# Side-chain changes in a nanobody directed at a Rhodobacterales DUF6455 protein

Target, a DUF6455 domain-containing protein from Rhodobacterales: MTPLGDLRRHFLLVKGMAKATDTDVEGAYAAGRLDQDEWAEMVRACRGCQWTKGCEAWLDGGQGAAVAPKPCCNRARLAMVRLEEELAG

Starting binder, a 118-residue nanobody (VHH): QVQLQESGGGLVQAGGSLRLSCAASAAISNFLYVGWYRQAPGKERAAAAAAFNPNYTRAADSVKGRFTISRDNAKNTVYLQMNSLKPEDTAVYYCAAVADDDSLYAYWGQGTQVTVSS

Folding the sequences together gives this model.
């Protein structure tokens, strides 16, 4: 695990966590409130995460939450995106 | 767990100012974020302002330049400074927070009424 995790796997994990926390990352990106570099940083952070199996298990449970579980590398970023979308609406 | 209590609401004349307080039962340095939301009669609750760590704050466009959110960690209190108030700002104002702990839920206060007379 010295290299970053698989790009496609972690891209899907970021999207899954966003959905589980009611965070419209696609809308934020389309509106310009989340740019390409920020997206890439979120995915790269997830690829370096040491909680990947825990993340997959949590997401597989189908639960929603107001915030990502504490071990999630994108917890703060996802919360910020959600808040920015709420403030824009 | 975390309890939030708003205060500082009341009746104020249009053009006036009011500062809302949100007292927390836990250290506010442990909040991932805190926000102020408002709900006018017959309307959906809407975000008014939010603070994400000490150096990042945002206000909704409808109140930008008039409302400022801030924190006082020593008093475990979050503030909403409301200036240039308008009758359309009349609403119940709620403090809400997500703690940086094992909880997966947002915490909400009971709300404080703000009424802006013309």
């Amino acid at each position: 695990m010295t290299p970053l995790g698989d790009l496609r796997r972690h891209f899907l994990l970021v999207k899954g966590m966003a959905k589980a926390t009611d965070t419209d990352v696609e809308g934020a990106y389309a509106a310009g409130r989340l740019d390409q570099d920020e997206w890439a940083e979120m995915v790269r952070a997830c690829r370096g995460c040491q909680w990947t199996k825990g993340c997959e298990a949590w997401l597989d449970g189908g639960q929603g939450a107001a915030v990502a579980p504490k071990p999630c590398c994108n917890r703060a970023r996802l919360a910020m995106v959600r808040l920015e979308e709420e403030l824009a609406g | 767990q975390v309890q939030l209590q708003e205060s500082g609401g009341g009746l104020v004349q249009a053009g006036g100012s009011l500062r809302l307080s949100c007292a927390a039962s836990a250290a506010i340095s442990n909040f991932l974020y805190v926000g102020w939301y408002r709900q006018a009669p017959g309307k959906e609750r809407a975000a008014a302002a939010a603070a994400f760590n000490p150096n990042y704050t945002r206000a909704a466009d409808s109140v930008k330049g008039r409302f400022t959110i801030s924190r006082d960690n020593a008093k475990n209190t979050v503030y909403l400074q409301m200036n240039s108030l308008k009758p359309e700002d009349t609403a119940v104002y709620y403090c809400a927070a997500v703690a940086d702990d094992d909880s997966l839920y947002a915490y909400w206060g009971q709300g404080t009424q703000v009424t802006v007379s013309s």

The site combined a helical surface of the target, from Arg75 to Leu87, with a loop around Ala65 to Pro69 and the nearby Trp58. The binder's CDR1, CDR2 and framework covered the helical surface, while CDR3 met the loop and target Arg75. Residues are numbered sequentially along each chain, not by an antibody scheme.

All structures and binding outcomes here were predicted rather than measured. Each step changed the binder and was compared with the template, the best design up to that point.

## 1. Tyr33→Phe/Asp100→Thr

In CDR1, Tyr33 lay against target Ala79 and Leu83, and in CDR3, Asp100 formed a salt bridge with target Arg75. The double change was predicted to reduce affinity sharply. No reliable binding pose emerged, so the effects of losing the hydroxyl and the charge could not be separated.

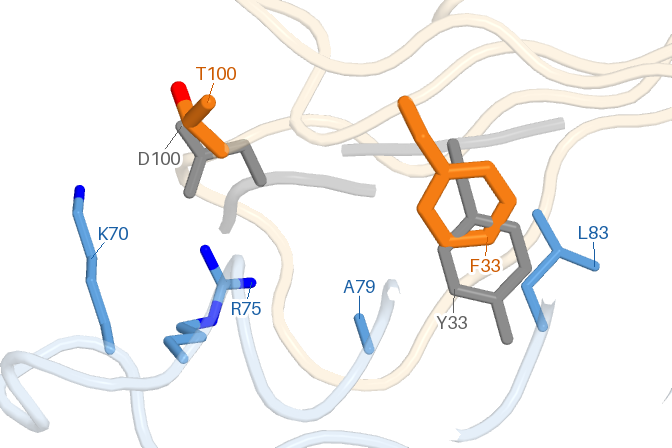
Tyr33→Phe/Asp100→Thr, with old side chains in gray, new ones in orange, and target Lys70, Arg75, Ala79 and Leu83 in blue. Throughout, dashed lines are the polar contacts of just the one model drawn; some don't hold up in repeat predictions, and the text doesn't count them.

## 2. Asp101→Phe

Asp101 of CDR3 shared a backbone hydrogen bond with target Arg75. With phenylalanine there, predicted binding weakened greatly. The binder could not be placed with confidence; a large nonpolar ring may have disturbed the loop shape supporting that bond.

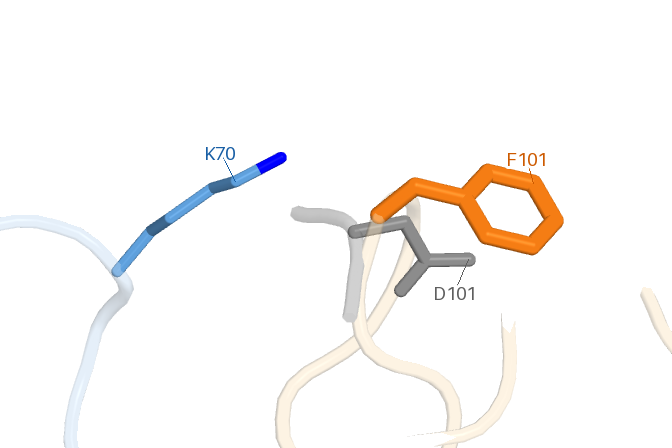
Asp101→Phe beside target Lys70.

## 3. Tyr33→Arg/Phe52→Pro

Binder Tyr33 and CDR2 residue Phe52 both covered target Ala79 and Leu83, with Phe52 also reaching Met80. The computed outcome was strongly negative for binding, and no dependable complex formed. A charge and a proline were probably poor substitutes for aromatic rings over this hydrophobic patch.

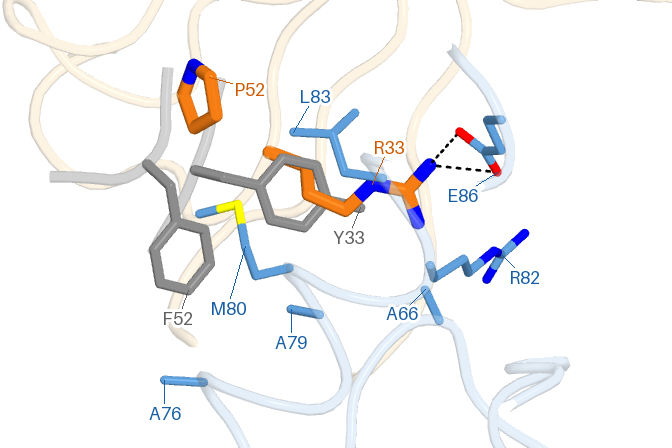
Tyr33→Arg/Phe52→Pro with target Ala76, Ala79, Met80 and Leu83.

## 4. Arg58→His

Arg58 of CDR2 formed a salt bridge with target Glu84 and rested against Leu87. The histidine variant was expected to bind about as well as the template, which was retained. The binder adopted a different pose, with His58 hydrogen-bonding to target Glu38 and contacting Met80, so the tie did not show that histidine could fill arginine's role.

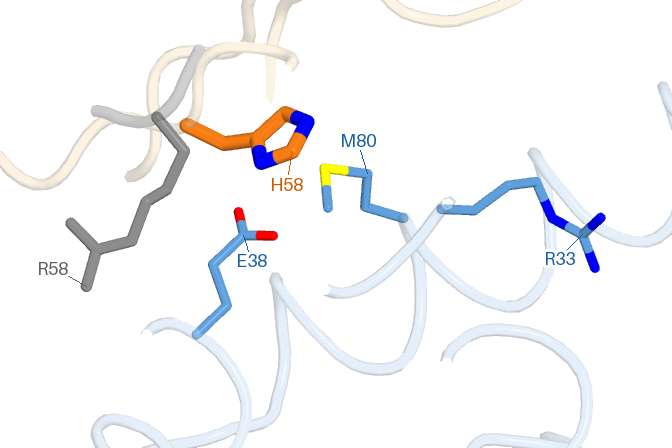
Arg58→His near target Arg33, Glu38 and Met80, with the old binder superimposed on the new pose.

## 5. Asp100→Thr/Tyr105→Ile

Within CDR3, Asp100 paired with target Arg75, while Tyr105 only grazed target Ala66. The predicted effect on binding was highly unfavorable, leaving no trustworthy pose to interpret. Thr100 was shared with step 1 but was never tested alone.

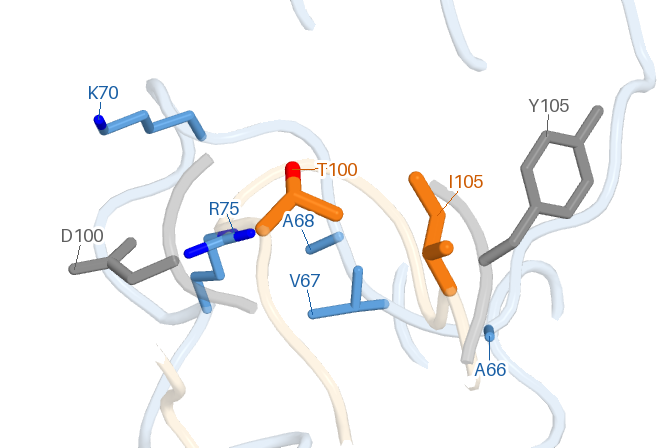
Asp100→Thr/Tyr105→Ile overlaid on the template pose, near target Ala66, Lys70 and Arg75.

## 6. Asp100→Trp

Binder Asp100, the salt-bridge partner of target Arg75, was next replaced on its own. Tryptophan appeared detrimental to modelled binding. Trp100 made a backbone hydrogen bond with Arg75, but the salt bridge disappeared, as did binder Asp101's backbone bond to that arginine. The bulky indole may have shifted the loop.

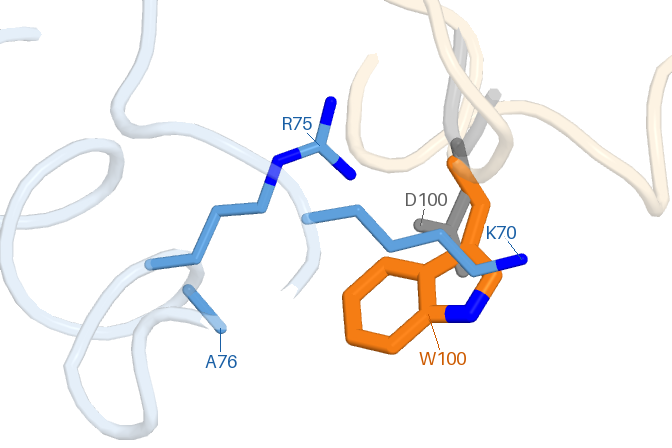
Asp100→Trp with target Lys70, Arg75 and Ala76.

## 7. Ala59→Lys/Asp100→Leu

Ala59 of CDR2 made only marginal contact with target Leu87, and binder Asp100 offset the charge of target Arg75. Together the changes were computed to lower affinity severely, and no credible pose was found. A nonpolar leucine may have suited the arginine poorly, although the added lysine could also have been responsible.

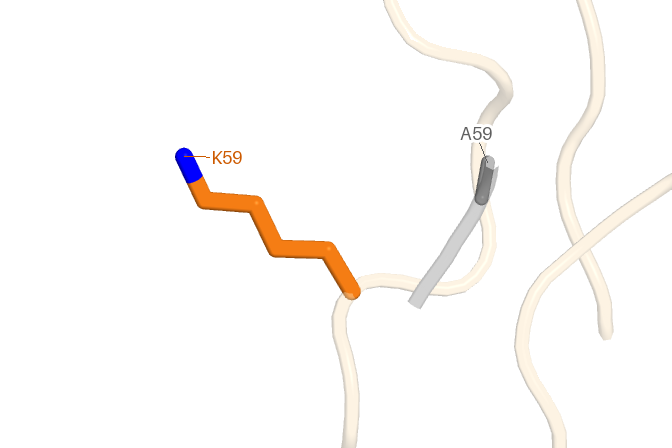
Ala59→Lys overlaid on the template pose, with no target residue near enough to draw.

## 8. Tyr33→Trp/Asp100→Asn

Binder Tyr33 sat on target Ala79 and Leu83, and binder Asp100 bridged to target Arg75. With this pair of changes, predicted binding improved, and the variant became the template.

Trp33 kept both hydrophobic contacts, whereas Asn100 only brushed target Lys70 and Arg75. Binder Tyr37 gained packing against target Leu83 and Glu86, and binder Ser103 gained a backbone hydrogen bond with Arg75. The larger ring may have covered the helix better while asparagine preserved aspartate's size and polarity. Neither change was isolated, but the salt bridge was dispensable in this combination.

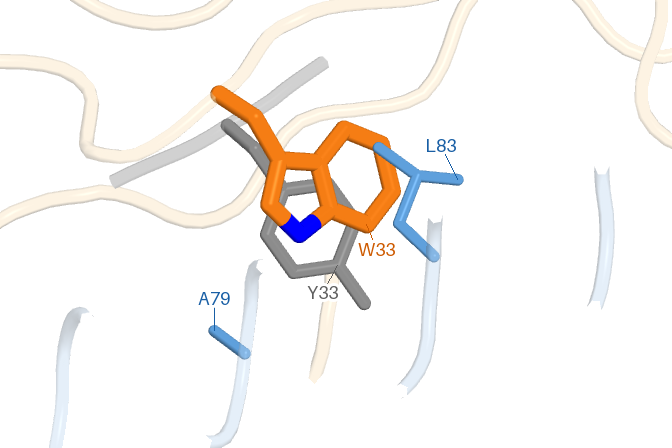
Tyr33→Trp with target Ala79 and Leu83.

## 9. Asn100→Asp/Asp101→Trp

Binder Asn100 lightly touched target Lys70 and Arg75, and its neighbor Asp101 held a backbone hydrogen bond with Arg75. Against the new template, the computed result was markedly negative for binding, with no settled pose. Aspartate at 100 had supported a defined complex before, so the aromatic residue at 101 was the likelier cause, as in step 2.

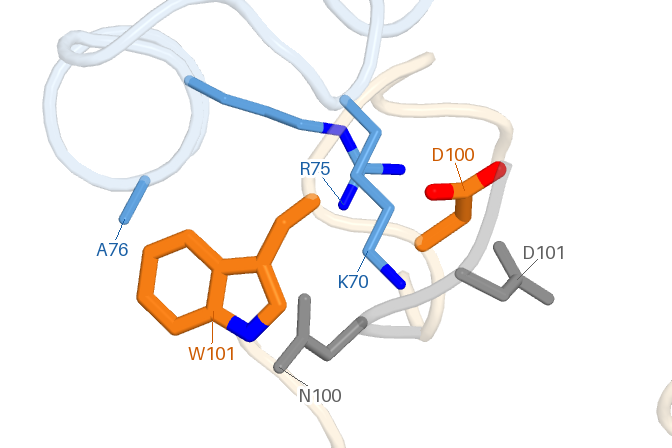
Asn100→Asp/Asp101→Trp overlaid on the template pose, near target Lys70, Arg75 and Ala76.

## 10. Tyr56→Trp

In the template, Tyr56 of CDR2 hydrogen-bonded to target Glu84. The tryptophan variant was predicted to bind more tightly and was carried forward.

Trp56 packed against target Met80, Leu83 and Glu84, suggesting that broad coverage of the helix was worth more than the tyrosine's hydrogen bond. Binder Phe52 gained contact with target Ala79, and binder Asn100 a hydrogen bond to target Arg75. Meanwhile, binder Leu32, Trp33 and Tyr37 lost their packing against target Arg75, Ala79 and Leu83, respectively.

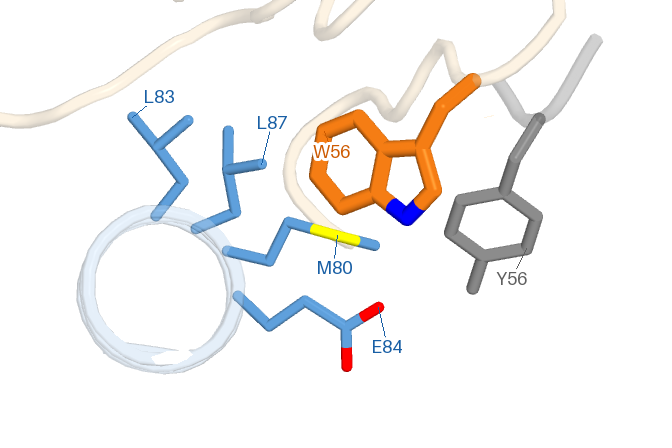
Tyr56→Trp with target Met80, Leu83, Glu84 and Leu87.

## 11. Ala59→Ile/Leu104→Trp

Binder Ala59 skimmed target Leu87, while Leu104 of CDR3 nestled among target Trp58, Ala65 and Pro69 and bonded backbone to backbone with Ala66. The modelled effect on binding was unfavorable. Ile59 stayed peripheral. Trp104 added contacts with target Gln63 and Val67 but left Pro69, and binder Asp101 lost its bond with target Arg75. The extra bulk may have displaced CDR3.

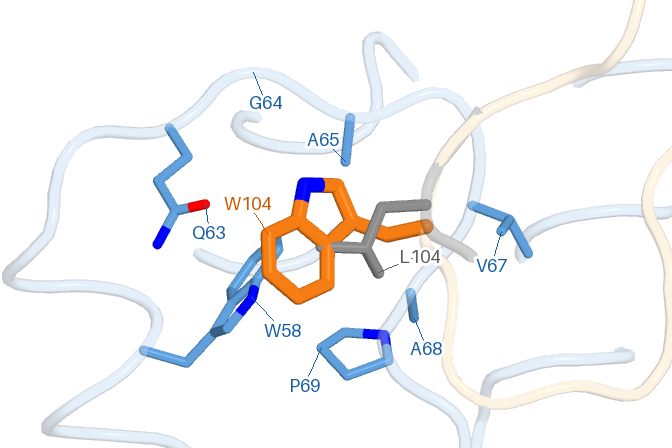
Leu104→Trp among target Trp58, Gln63, Ala65, Val67 and Pro69.

## 12. Trp33→Tyr/Asn100→Asp

Binder Trp33 contacted target Leu83, and binder Asn100 hydrogen-bonded to target Arg75. Restoring both starting residues appeared harmful to predicted binding. Tyr33 reached target Ala79 as well as Leu83, and Asp100 regained the salt bridge, so the contacts did not explain the decline. The result nevertheless agreed with step 8.

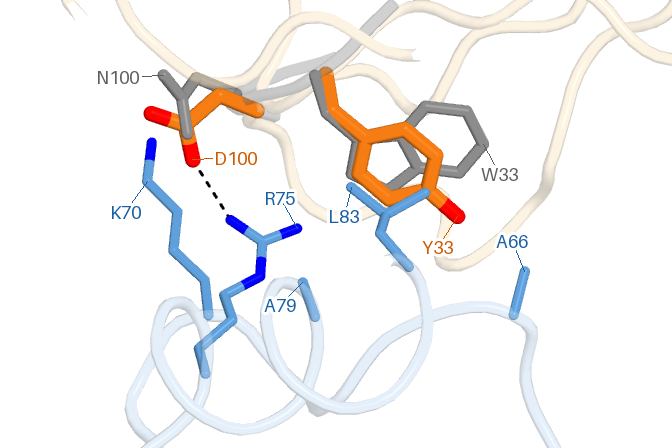
Trp33→Tyr/Asn100→Asp with target Lys70, Arg75, Ala79 and Leu83.

## 13. Leu104→Val

Binder Leu104 lay against target Trp58, Ala65 and Pro69. Shortening it to valine was computed to be affinity-neutral, and the template kept leucine. Val104 lost Trp58 but made backbone hydrogen bonds with target Val67 as well as Ala66, and binder Leu32 regained target Arg75. These gains may have offset the lost packing.

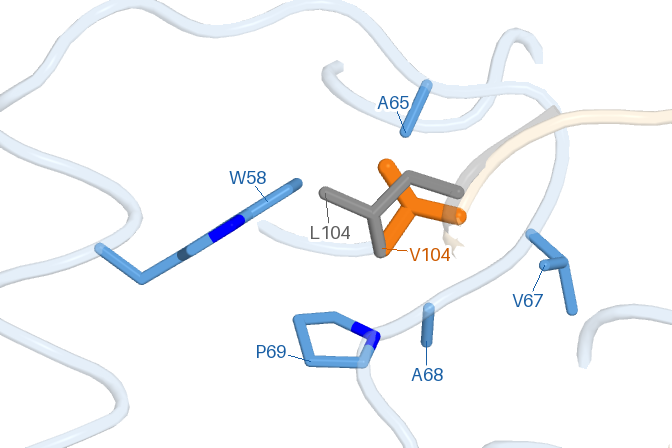
Leu104→Val with target Trp58, Ala65, Val67 and Pro69.

## 14. Ala59→Arg/Ala106→Trp

Binder Ala59 and CDR3 residue Ala106 lay at the rim, scarcely reaching target Leu87 and Ala66, respectively. With both enlarged, predicted binding weakened drastically, and no reliable pose remained. One or both positions may have lacked room for a large side chain.

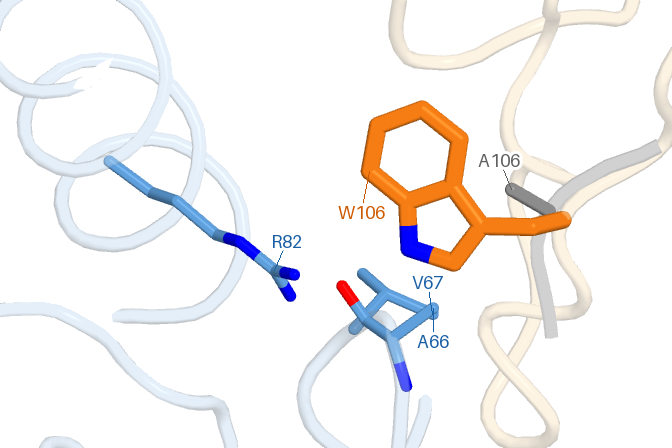
Ala106→Trp overlaid on the template pose, near target Ala66, Val67 and Arg82.

## 15. Trp33→Gly/Phe52→Tyr

Binder Trp33 touched target Leu83, and binder Phe52 spanned target Ala76, Ala79, Met80 and Leu83. The computed outcome was heavily negative for binding, and the binder's placement was uncertain. Glycine removed a large packing surface and tyrosine brought a hydroxyl to a nonpolar patch; either could have been costly.

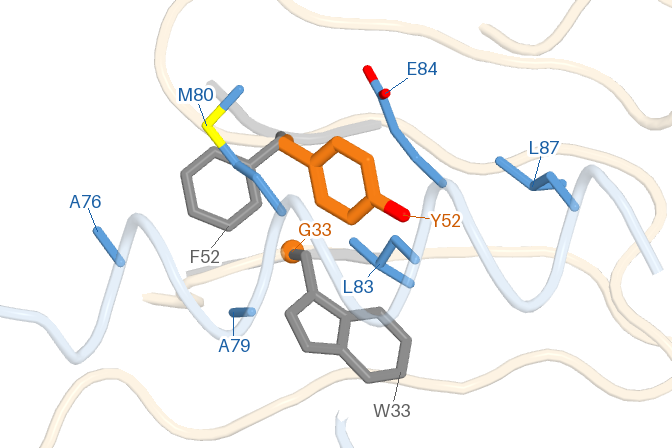
Trp33→Gly/Phe52→Tyr overlaid on the template pose, with target Ala76, Ala79, Met80 and Leu83.

## 16. Val98→Ser

Val98 of CDR3 packed against target Val67. The serine variant was expected to bind less tightly than the template. Ser98 hardly reached target Val67 or Arg75. The lost hydrophobic contact probably outweighed new packing between binder Leu32 and target Arg75 and a hydrogen bond from binder Trp56 to target Glu84.

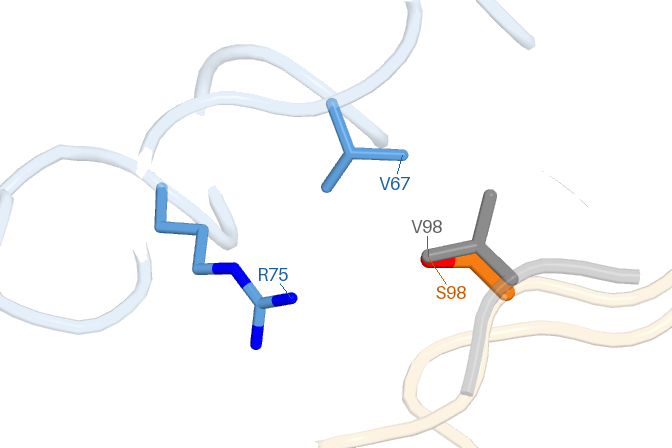
Val98→Ser with target Val67 and Arg75.

## 17. Ala99→Gly

Ala99 of CDR3 made a backbone hydrogen bond with target Arg75. Removing its methyl group had essentially no predicted effect on binding, and the change was not kept. Gly99 preserved the bond, consistent with a contact that needed no side chain, and binder Asn100 gained a backbone bond with target Lys70.

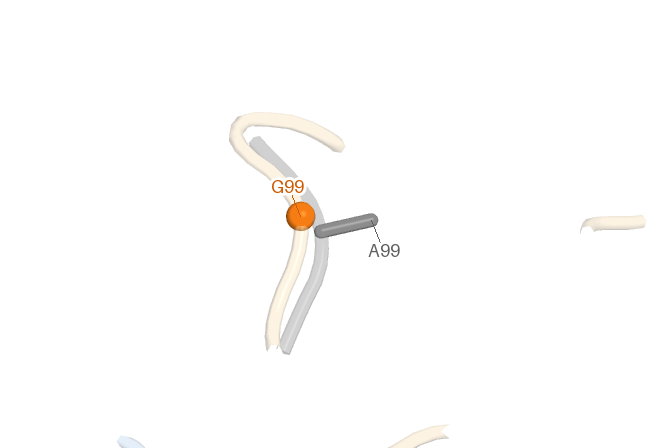
Ala99→Gly, with no target residue close enough to be shown.

## 18. Arg58→Val

Binder Arg58 paired with target Glu84 and lay along Leu87. Valine was predicted to reduce affinity greatly, and no convincing complex was obtained. A short, uncharged side chain could not form the salt bridge and presumably offered less reach toward the leucine.

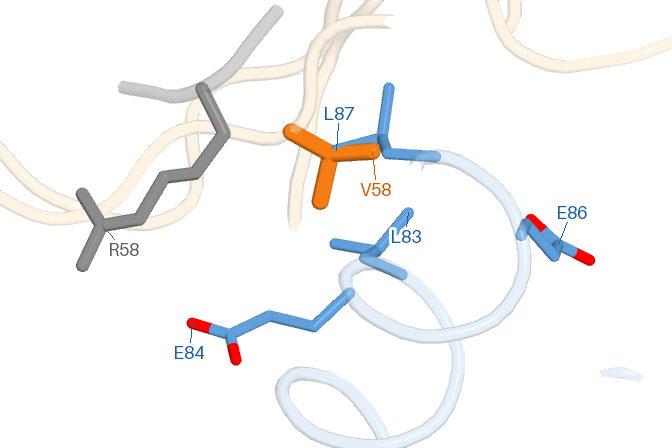
Arg58→Val overlaid on the template pose, with target Leu83, Glu84, Glu86 and Leu87.

## 19. Trp33→Tyr/Asn53→Asp

Binder Trp33 rested on target Leu83, whereas Asn53 of CDR2 had no consistent target contact. With both changed, predicted binding weakened. Tyr33 contacted target Ala79 and Leu83, and Asp53 remained unengaged, so the contacts gave no clear reason. Together with steps 8 and 12, this suggested a preference for tryptophan at 33, although that position was never changed alone.

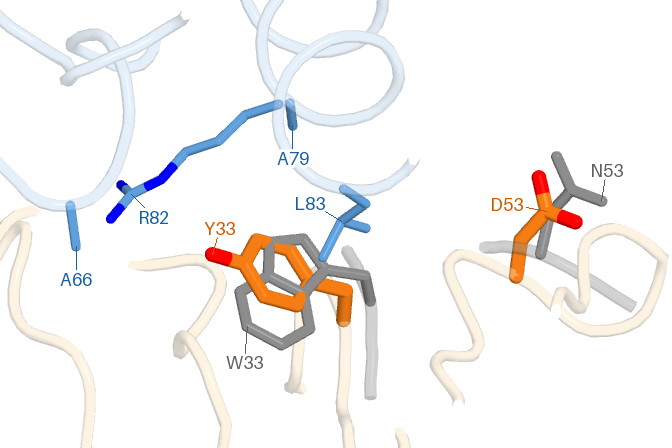
Trp33→Tyr/Asn53→Asp with target Ala66, Ala79, Arg82 and Leu83.

## Final design and interface preferences

The best design was the template from step 10, carrying Tyr33→Trp/Tyr56→Trp/Asp100→Asn. It was predicted to bind far better than the starting nanobody, and its interface was modelled with moderate confidence.

Final sequence: QVQLQESGGGLVQAGGSLRLSCAASAAISNFLWVGWYRQAPGKERAAAAAAFNPNWTRAADSVKGRFTISRDNAKNTVYLQMNSLKPEDTAVYYCAAVANDDSLYAYWGQGTQVTVSS

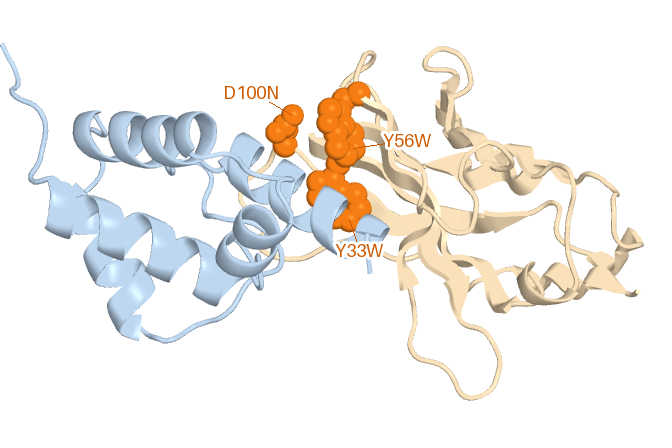
The final complex, with the target in pale blue, the binder in pale orange and the side chains changed from the start as orange spheres.

The predictions favored aromatic cover of the target's hydrophobic helical face around Met80 and Leu83, supplied by binder Trp33, Phe52 and Trp56. Of these, only Trp56 gave a gain as a single change. At the acidic edge, they favored the long, positive binder Arg58 opposite target Glu84, while framework Tyr37, which was never varied, hydrogen-bonded to target Glu86.

In CDR3, the models favored modest aliphatic side chains against the target loop: valine at 98 and leucine or valine at 104. Target Arg75 was best held by hydrogen bonds, largely involving backbone, with alanine or glycine at binder position 99 and the compact, polar Asn100 and Asp101. A salt bridge there was not required.

The predictions argued against large aromatics at binder positions 100 and 101, serine at 98 and valine at 58. On the weaker evidence of paired changes, they also disfavored removing the rings at 33 and 52 or adding bulk at 59, 104 and 106.